# Substitutions in a nanobody against LolB

The target was the outer-membrane lipoprotein LolB from Alteromonas.

Target sequence: MQLRWIFLTLGLLLLSACSTLPSGPDTAVNLPAQLQALERVTHWKAQGKIAFRDSTQALSANLIWRTQQPEFHFRMTNLLGITLVDLQVTEQLSTLKSNDKTYTDTDPAELISRTTGWEIPVAQLLNWMKGLPGKGDKYSFTEQGLVDRLTPNCADCTNWQVNYDNYGDVEGVWLPHSLTLTQTDNPDTFIKIRIDRWTLN

Starting nanobody, numbered sequentially along the chain: EVQLLESGGGLVQPGGSLRLSCAASGRTISNFDLAWFRQAPGKERELVSEITDTGFTLYADSVKGRFTISRDNSKNTLYLQMNSLKPEDTAVYYCNAELPGTGGNEEYWGQGTLVTVSS

In silico complex, binder last:
Amino acid sequence: MQLRWIFLTLGLLLLSACSTLPSGPDTAVNLPAQLQALERVTHWKAQGKIAFRDSTQALSANLIWRTQQPEFHFRMTNLLGITLVDLQVTEQLSTLKSNDKTYTDTDPAELISRTTGWEIPVAQLLNWMKGLPGKGDKYSFTEQGLVDRLTPNCADCTNWQVNYDNYGDVEGVWLPHSLTLTQTDNPDTFIKIRIDRWTLN
Amino acid sequence: EVQLLESGGGLVQPGGSLRLSCAASGRTISNFDLAWFRQAPGKERELVSEITDTGFTLYADSVKGRFTISRDNSKNTLYLQMNSLKPEDTAVYYCNAELPGTGGNEEYWGQGTLVTVSS
């Protein structure tokens, strides 16, 4: 009798311990101050997981992404720590290393597409990661005043839509810890990013 | 597990140079991403420079062209060459090592070394 209650109690505690993502602010955010803070973030490092899916393939990987604008380093590793993609972008050149081979291009998304077949819009995603709308972007807000959906306005945009969730306070700035990118004309295609740690400055 | 020890700090005049070293012990750090951070009195800690296990480097705008990060995996050591030093570079400099692919769970910090740039 009592042993079954112990197992049920332990099971409930284990379920509670699996919740790691932030739940966002409890009160309304001062949006002008938040937008100013986001504009000042020019260096960041994001560590977490990325998942890509389309009609023919699916992958998931550990992600480390660091930038000092406009330069960045994007790296995907599998669960064993083996590098799948190491993409280094300077102002003049993108360099991808995979399977002991090195490839270059001026467009990082083309480089990933040509070498892996994965359609990941890395350069556009760099701009979306902070939850800061660009010029002409359409967007909506949470009840607390943070961006929860963004439709990018770019000349060569695919029909991407970005949904943000799990905002956490990072060094005084509210940053999303979950991003879901979907193609509106191709809903089976999505990119999900879960950020376990942001590092600023 | 991994211990980091910075050295090479000191007092230098404006326009001078210093070379910082960070010796790692406990494990080989060749697979780690390495970085230098600094913290001036009354300010938040800030990134100075980082170098990945594959040799990619990033620099804070305030130090680009003056500072050079490098690593010597055979000596298990990270370096920072600091040239054309300014009073604004006065800070405690910290070494950082992080194992990529662990979600930030394997990160190590040194104790720091003081750099003072003053006439």

All structures and outcomes here were computed, with each verdict resting on how a predicted interface was rated and none on a laboratory measurement.

Design 1. The starting nanobody served as the first template. D53L replaced Asp53 in CDR2, which formed a salt bridge with the target's Arg75. This substitution was predicted to weaken binding greatly, and the variant had no reliable placement on LolB. Leucine is close to aspartate in size and shape but uncharged, so the lost pairing with the arginine was the likely cause.

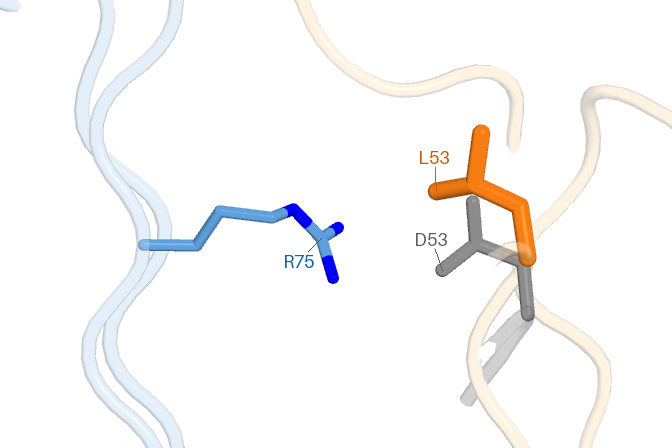
D53L beside Arg75, with the old side chain in gray, the new one in orange and target residues in blue. Dashes in these pictures mark polar contacts in a single prediction; some don't hold up in repeat predictions, and the text doesn't count them.

Design 2. Thr52 in CDR2, which rested against the target's Arg66 and His73, was changed by T52L. The design ranked far worse. Its binding position was too uncertain to read contacts from, but leucine branches farther from the backbone than threonine and may have fitted this space poorly.

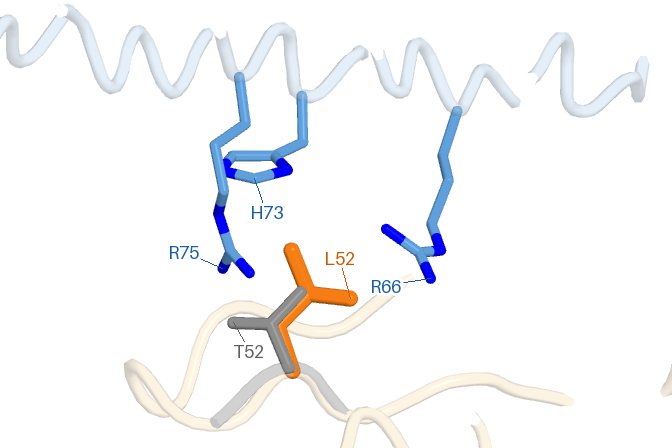
T52L with target residues Arg66, His73 and Arg75.

Design 3. F56Y added a hydroxyl to Phe56, a CDR2 residue lying against Phe72, His73 and Gln88 of LolB. Predicted binding fell sharply, and no convincing complex emerged. The site may have lacked either room for the hydroxyl or a hydrogen-bonding partner for it.

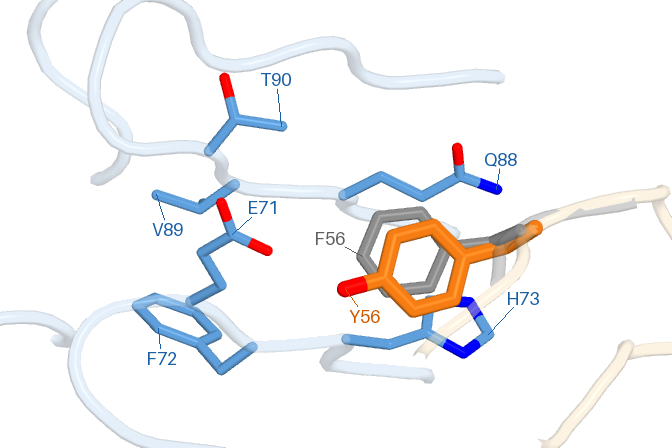
F56Y among target residues including Phe72, His73 and Gln88.

Design 4. Tyr59 in CDR2 only grazed the target's Gln68. With Y59R the nanobody ranked better, and this design became the template. Arg59 formed a salt bridge with the target's Glu71, so the gain probably came from giving an underused position a long, positive side chain that could reach a nearby acid.

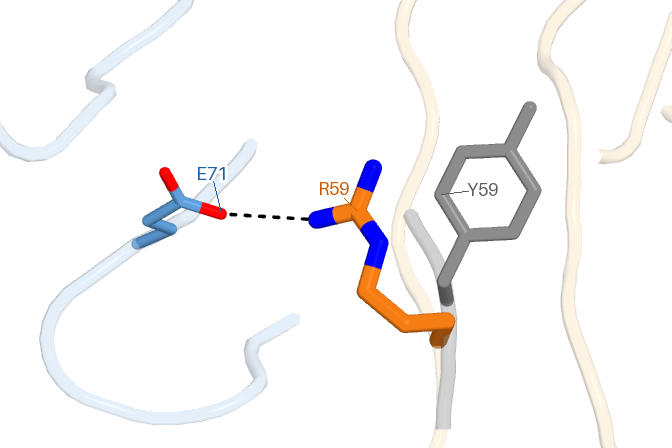
Y59R with the target's Glu71.

Design 5. T52I put isoleucine in place of the CDR2 threonine that contacted the target's Arg66 and His73. The substitution was predicted to strengthen binding and was carried forward. Ile52 kept the same partners, and a close approach between like charges, the nanobody's Glu44 and the target's Glu171, disappeared. Unlike the leucine of design 2, isoleucine shares threonine's branch at the beta carbon, so it may have preserved the fit while adding nonpolar surface. The leucine had been tested without Arg59, however, which made the comparison imperfect.

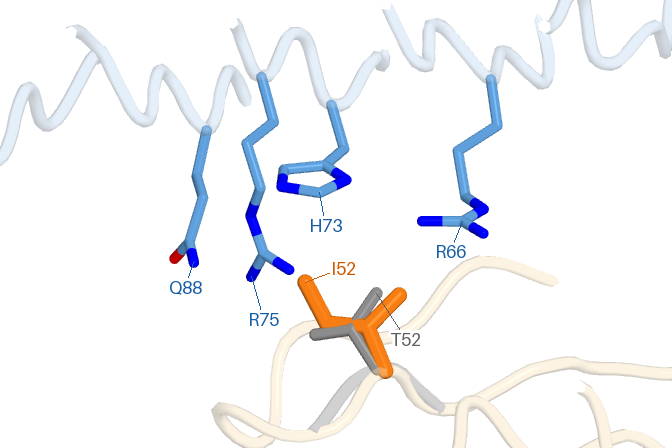
T52I with target residues Arg66, His73, Arg75 and Gln88.

Design 6. T102S removed a methyl group from Thr102, a CDR3 residue with no consistent contact to LolB. The ranking was essentially unchanged, and the template stayed. Ser102 found no steady partner either, which probably explained the indifference, although the nanobody's Glu44 again came near the target's Glu171.

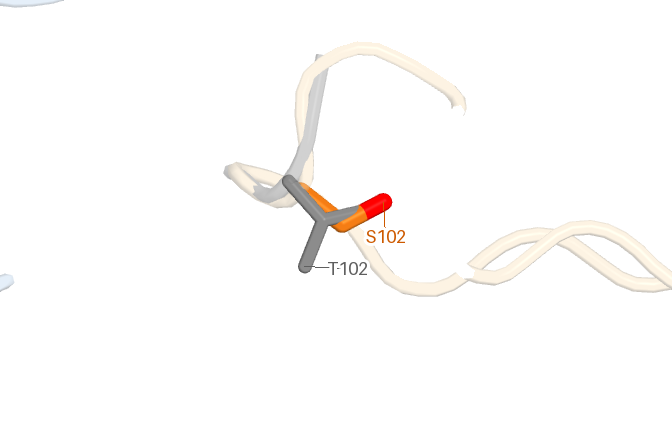
T102S, with no target residue near enough to draw.

Design 7. D33G and E107M were made together. Asp33 in CDR1 had a salt bridge to the target's Arg66, and Glu107 in CDR3 had one to its Arg197. The pair was predicted to weaken binding severely. Gly33 and Met107 hardly reached those arginines, while the nanobody also lost the bridge from Glu98 to Arg197 and the packing of Leu47 on the target's Asn201. Removing acids from a positively charged patch was a plausible cause, but the blame could not be divided between the substitutions.

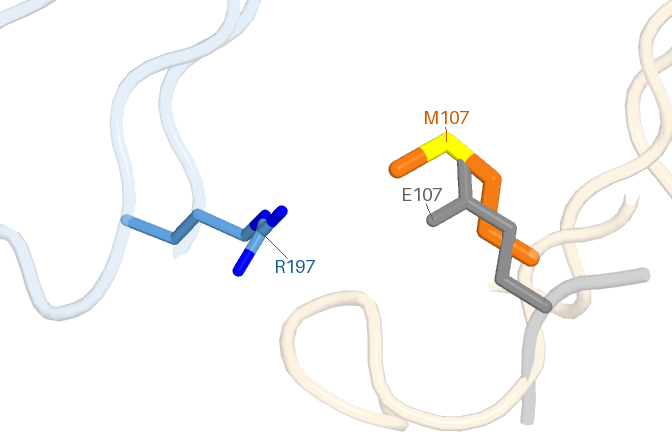
E107M with the target's Arg197.

Design 8. This design combined F56W and E98Y. In the template, Phe56 nestled against the target's Phe72, His73, Gln88 and Val89, while Glu98 in CDR3 made salt bridges to its Lys45 and Arg197 and a hydrogen bond to its Gln47. The combination ranked far worse and gave no dependable binding geometry. Tryptophan may have been too bulky, and tyrosine could not supply glutamate's charge, so either substitution or both could have been responsible.

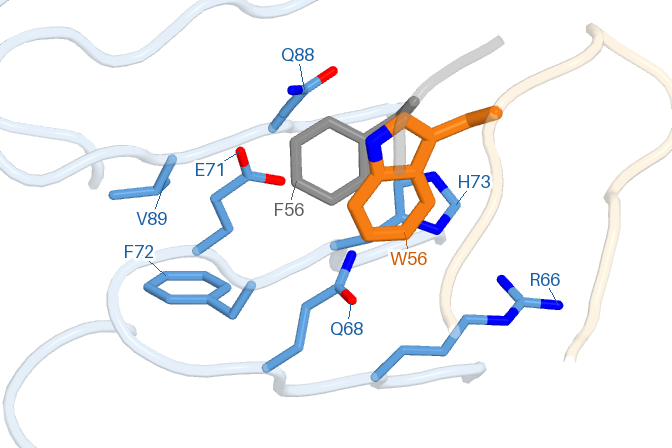
F56W among target residues including Phe72, His73, Gln88 and Val89.

Design 9. D53Y placed an aromatic ring where the nanobody's Asp53 paired with the target's Arg75. A large loss of binding was predicted, with no credible docking position. Aromatic rings can stack on arginine, but with both leucine and tyrosine faring badly here, the negative charge appeared to be what mattered.

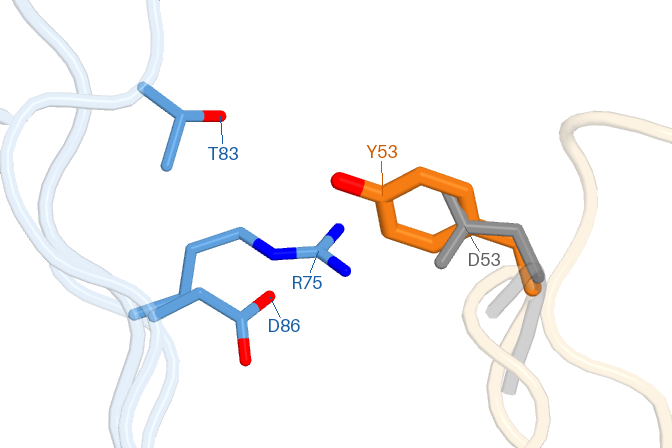
D53Y laid onto the template's pose, with target residues Arg75, Thr83 and Asp86.

Design 10. Pro100 in CDR3 made only slight contact with the target's Arg75 in the template. P100L ranked better and was adopted. Leu100 settled against Lys45, Gln47 and Ile64 of LolB. Its longer side chain probably covered surface that proline could not reach, including the isoleucine and the nonpolar stem of the lysine, and a freer backbone may also have helped.

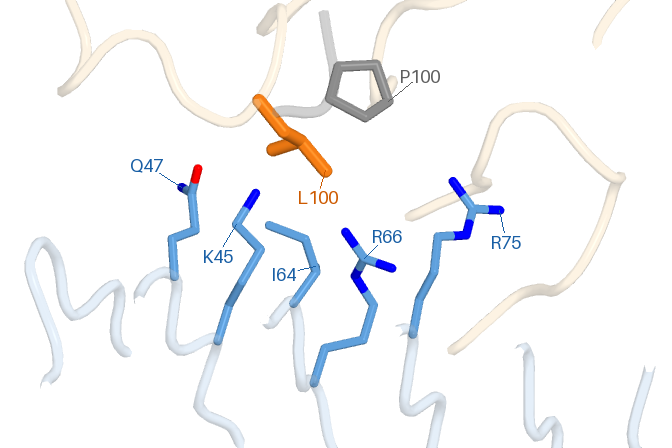
P100L with target residues including Lys45, Gln47 and Ile64.

Design 11. T54W enlarged Thr54, a CDR2 residue hydrogen-bonded to the target's Gln88. The result was a much worse ranking. Trp54 held no lasting contact with LolB, which suggested that a useful polar bond had been traded for a ring with nowhere to pack.

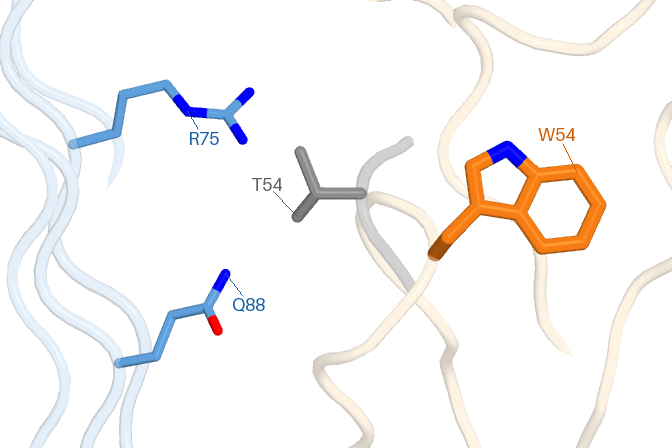
T54W with target residues Arg75 and Gln88.

Design 12. L58T was paired with G103E. Leu58 in CDR2 lay across the target's Arg66, Thr67 and Glu71, and Gly103 in CDR3 brushed its Arg197. Together they were predicted to weaken binding greatly. The nanobody shifted, with Thr58 now hydrogen-bonding to the target's His43 and touching its Gln68, while Glu103 had no stable partner. The nanobody's Arg59 and Lys64 lost their salt bridges to the target's Glu71 and Glu91, respectively. New contacts, including Phe56 against that same Glu71, apparently did not compensate, though neither substitution was tested alone.

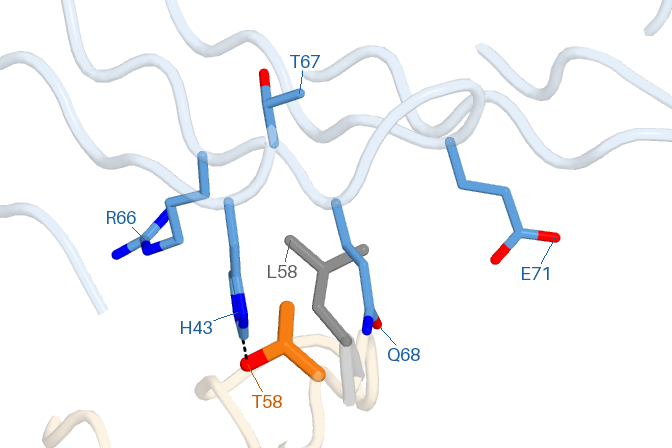
L58T with target residues His43, Arg66, Thr67, Gln68 and Glu71.

Design 13. E50D shortened Glu50 in CDR2, which had a hydrogen bond to the target's His43 and a salt bridge to its Arg66. The design ranked worse. Asp50 scarcely met either partner, although the nanobody's Leu58 gained contact with the target's Gln68. Since the charge was unchanged, the likely problem was reach.

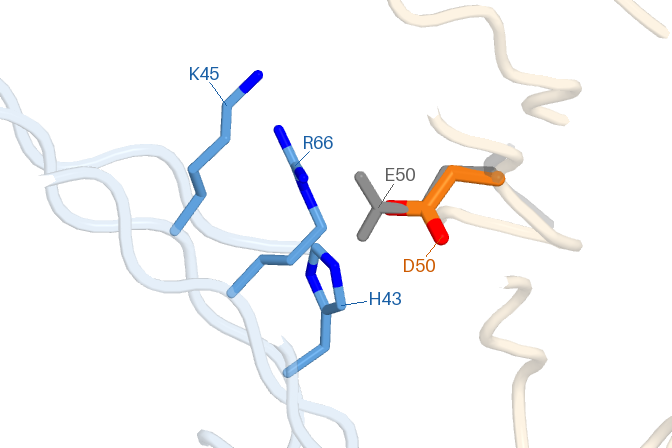
E50D with target residues His43, Lys45 and Arg66.

Design 14. L58M and G104N were introduced at once. Leu58 packed against the target's Arg66, Thr67 and Glu71, whereas Gly104 in CDR3 only skimmed its Arg197. Stronger binding was predicted, and both substitutions entered the template. Met58 kept leucine's partners and extended to the target's Gln68 and Phe72, while Asn104 remained marginal. Elsewhere, the nanobody's Phe37 met the target's His43, and its Glu98 and Glu107 hydrogen-bonded to the target's Asn201. A long, flexible methionine may have followed this surface better, but the credit belonged to the pair, since Asn104 could have influenced the CDR3 loop.

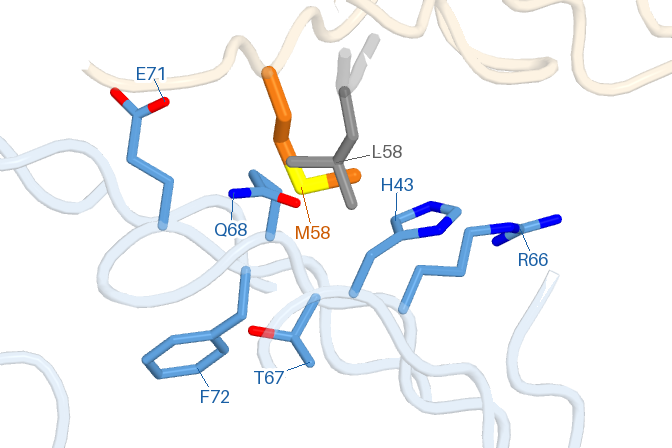
L58M with target residues including Arg66, Thr67, Gln68, Glu71 and Phe72.

Design 15. L100P restored proline in CDR3, where Leu100 now leaned on the target's Lys45, Gln47 and Arg66. The reversal ranked far worse. Pro100 made only glancing contact with Ile64 and Arg75 of LolB, and the nanobody moved. Its Glu50 and Glu98 regained earlier polar contacts, but Asp33 lost a salt bridge to the target's Lys45, and Phe37 left the target's His43 and Asn201. Together with design 10, this suggested that leucine helped anchor the whole arrangement.

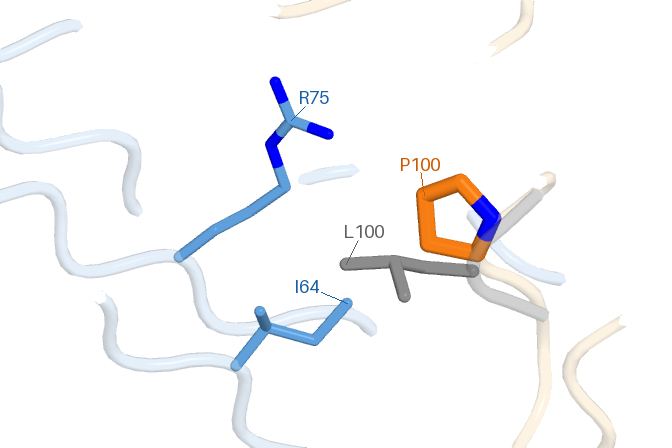
L100P, with the template laid onto the new pose, beside target residues Ile64 and Arg75.

Design 16. G101S added a small side chain to Gly101 in CDR3, whose backbone hydrogen-bonded to the target's Gln47. Predicted binding stayed about level, so the template was kept. Ser101 made the same bond, probably because it did not depend on a side chain, and the loss of packing between the nanobody's Phe37 and the target's His43 carried no evident cost.

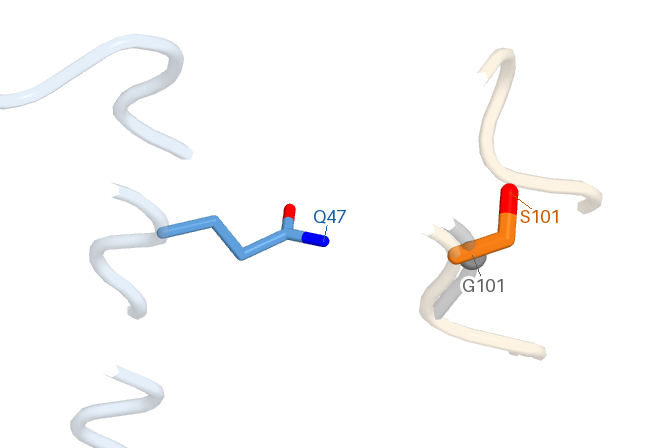
G101S with the target's Gln47.

Design 17. Thr57 in CDR2, at the fringe of contact with the target's Glu71, was replaced through T57N. This was predicted to weaken binding substantially. Asn57 was just as peripheral, so its own contacts did not explain the result. Other nanobody residues lost interactions with LolB: Phe37 with His43, Asp53 with Arg66, and Glu98 with Asn201. Threonine, which favors extended backbones, may have been supporting the shape of CDR2.

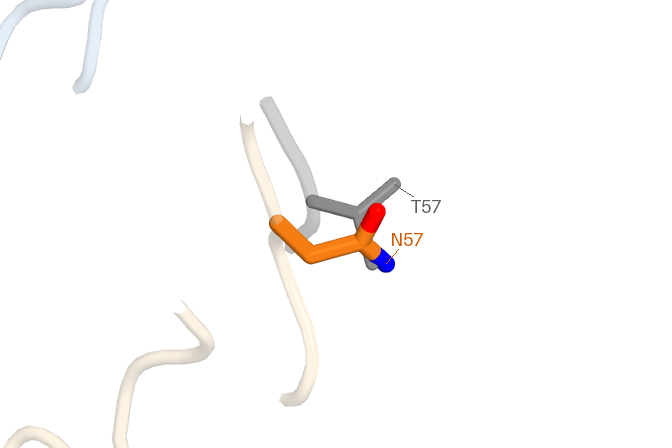
T57N, with no target residue close enough to show.

Design 18. E107D shortened Glu107 in CDR3, which hydrogen-bonded to the target's Asn201. It ranked about the same and was not kept. Asp107 had no persistent contact, and the nanobody's Glu98 also let go of Asn201, suggesting that these bonds to the end of the target chain contributed little.

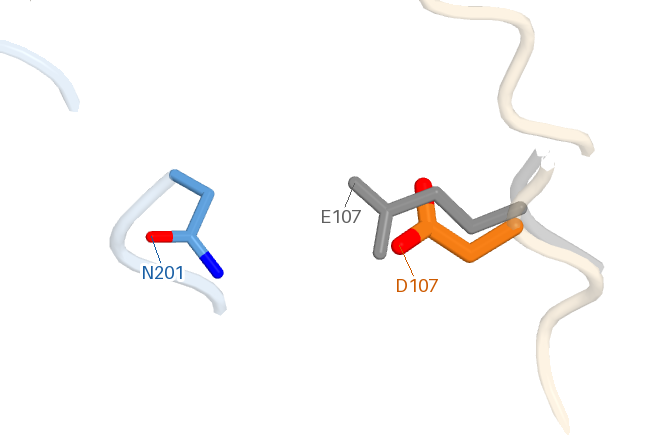
E107D with the target's Asn201.

The best design overall was design 14, carrying T52I, L58M, Y59R, P100L and G104N. It ranked far better than the starting nanobody, and its interface was predicted with confidence.

Final sequence: EVQLLESGGGLVQPGGSLRLSCAASGRTISNFDLAWFRQAPGKERELVSEIIDTGFTMRADSVKGRFTISRDNSKNTLYLQMNSLKPEDTAVYYCNAELLGTGNNEEYWGQGTLVTVSS

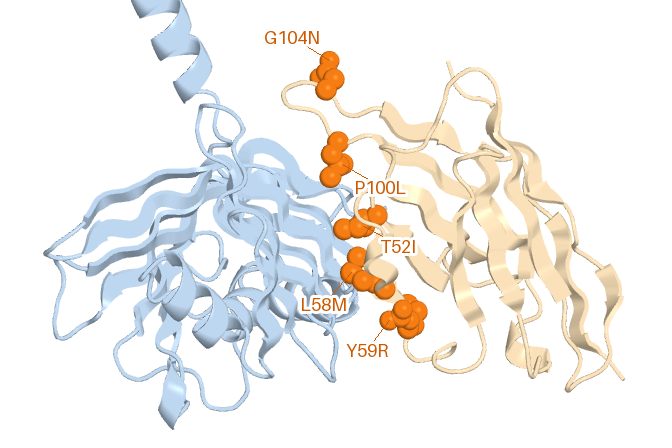
The whole final complex, with LolB in pale blue, the nanobody in pale orange and side chains that differ from the start as orange spheres.

Against this target, the predictions favored acidic side chains facing the basic patch of Lys45, Arg66 and Arg75. Nanobody Asp53 and the full reach of Glu50 had the clearest support, while Asp33 and Glu98 also formed salt bridges but were changed only alongside other residues. Toward the acidic edge of the site the preference reversed, with the nanobody's Arg59 pairing with Glu71 and its Lys64 with Glu91.

The predictions also favored well-fitted nonpolar side chains on the nanobody: beta-branched isoleucine at 52 against the target's Arg66 and His73, phenylalanine at 56 against Phe72, His73 and Gln88, and leucine at 100 against Lys45, Gln47 and Arg66. Methionine at 58 packed broadly, though it was tested only with Asn104. Threonine was preferred at 54, where it bonded to the target's Gln88, and at 57, while small changes at 101, 102 and 107 were tolerated. The choices to avoid were an uncharged residue at 53, a shorter acid at 50, leucine at 52, proline at 100, asparagine at 57, and added bulk at 54 or 56.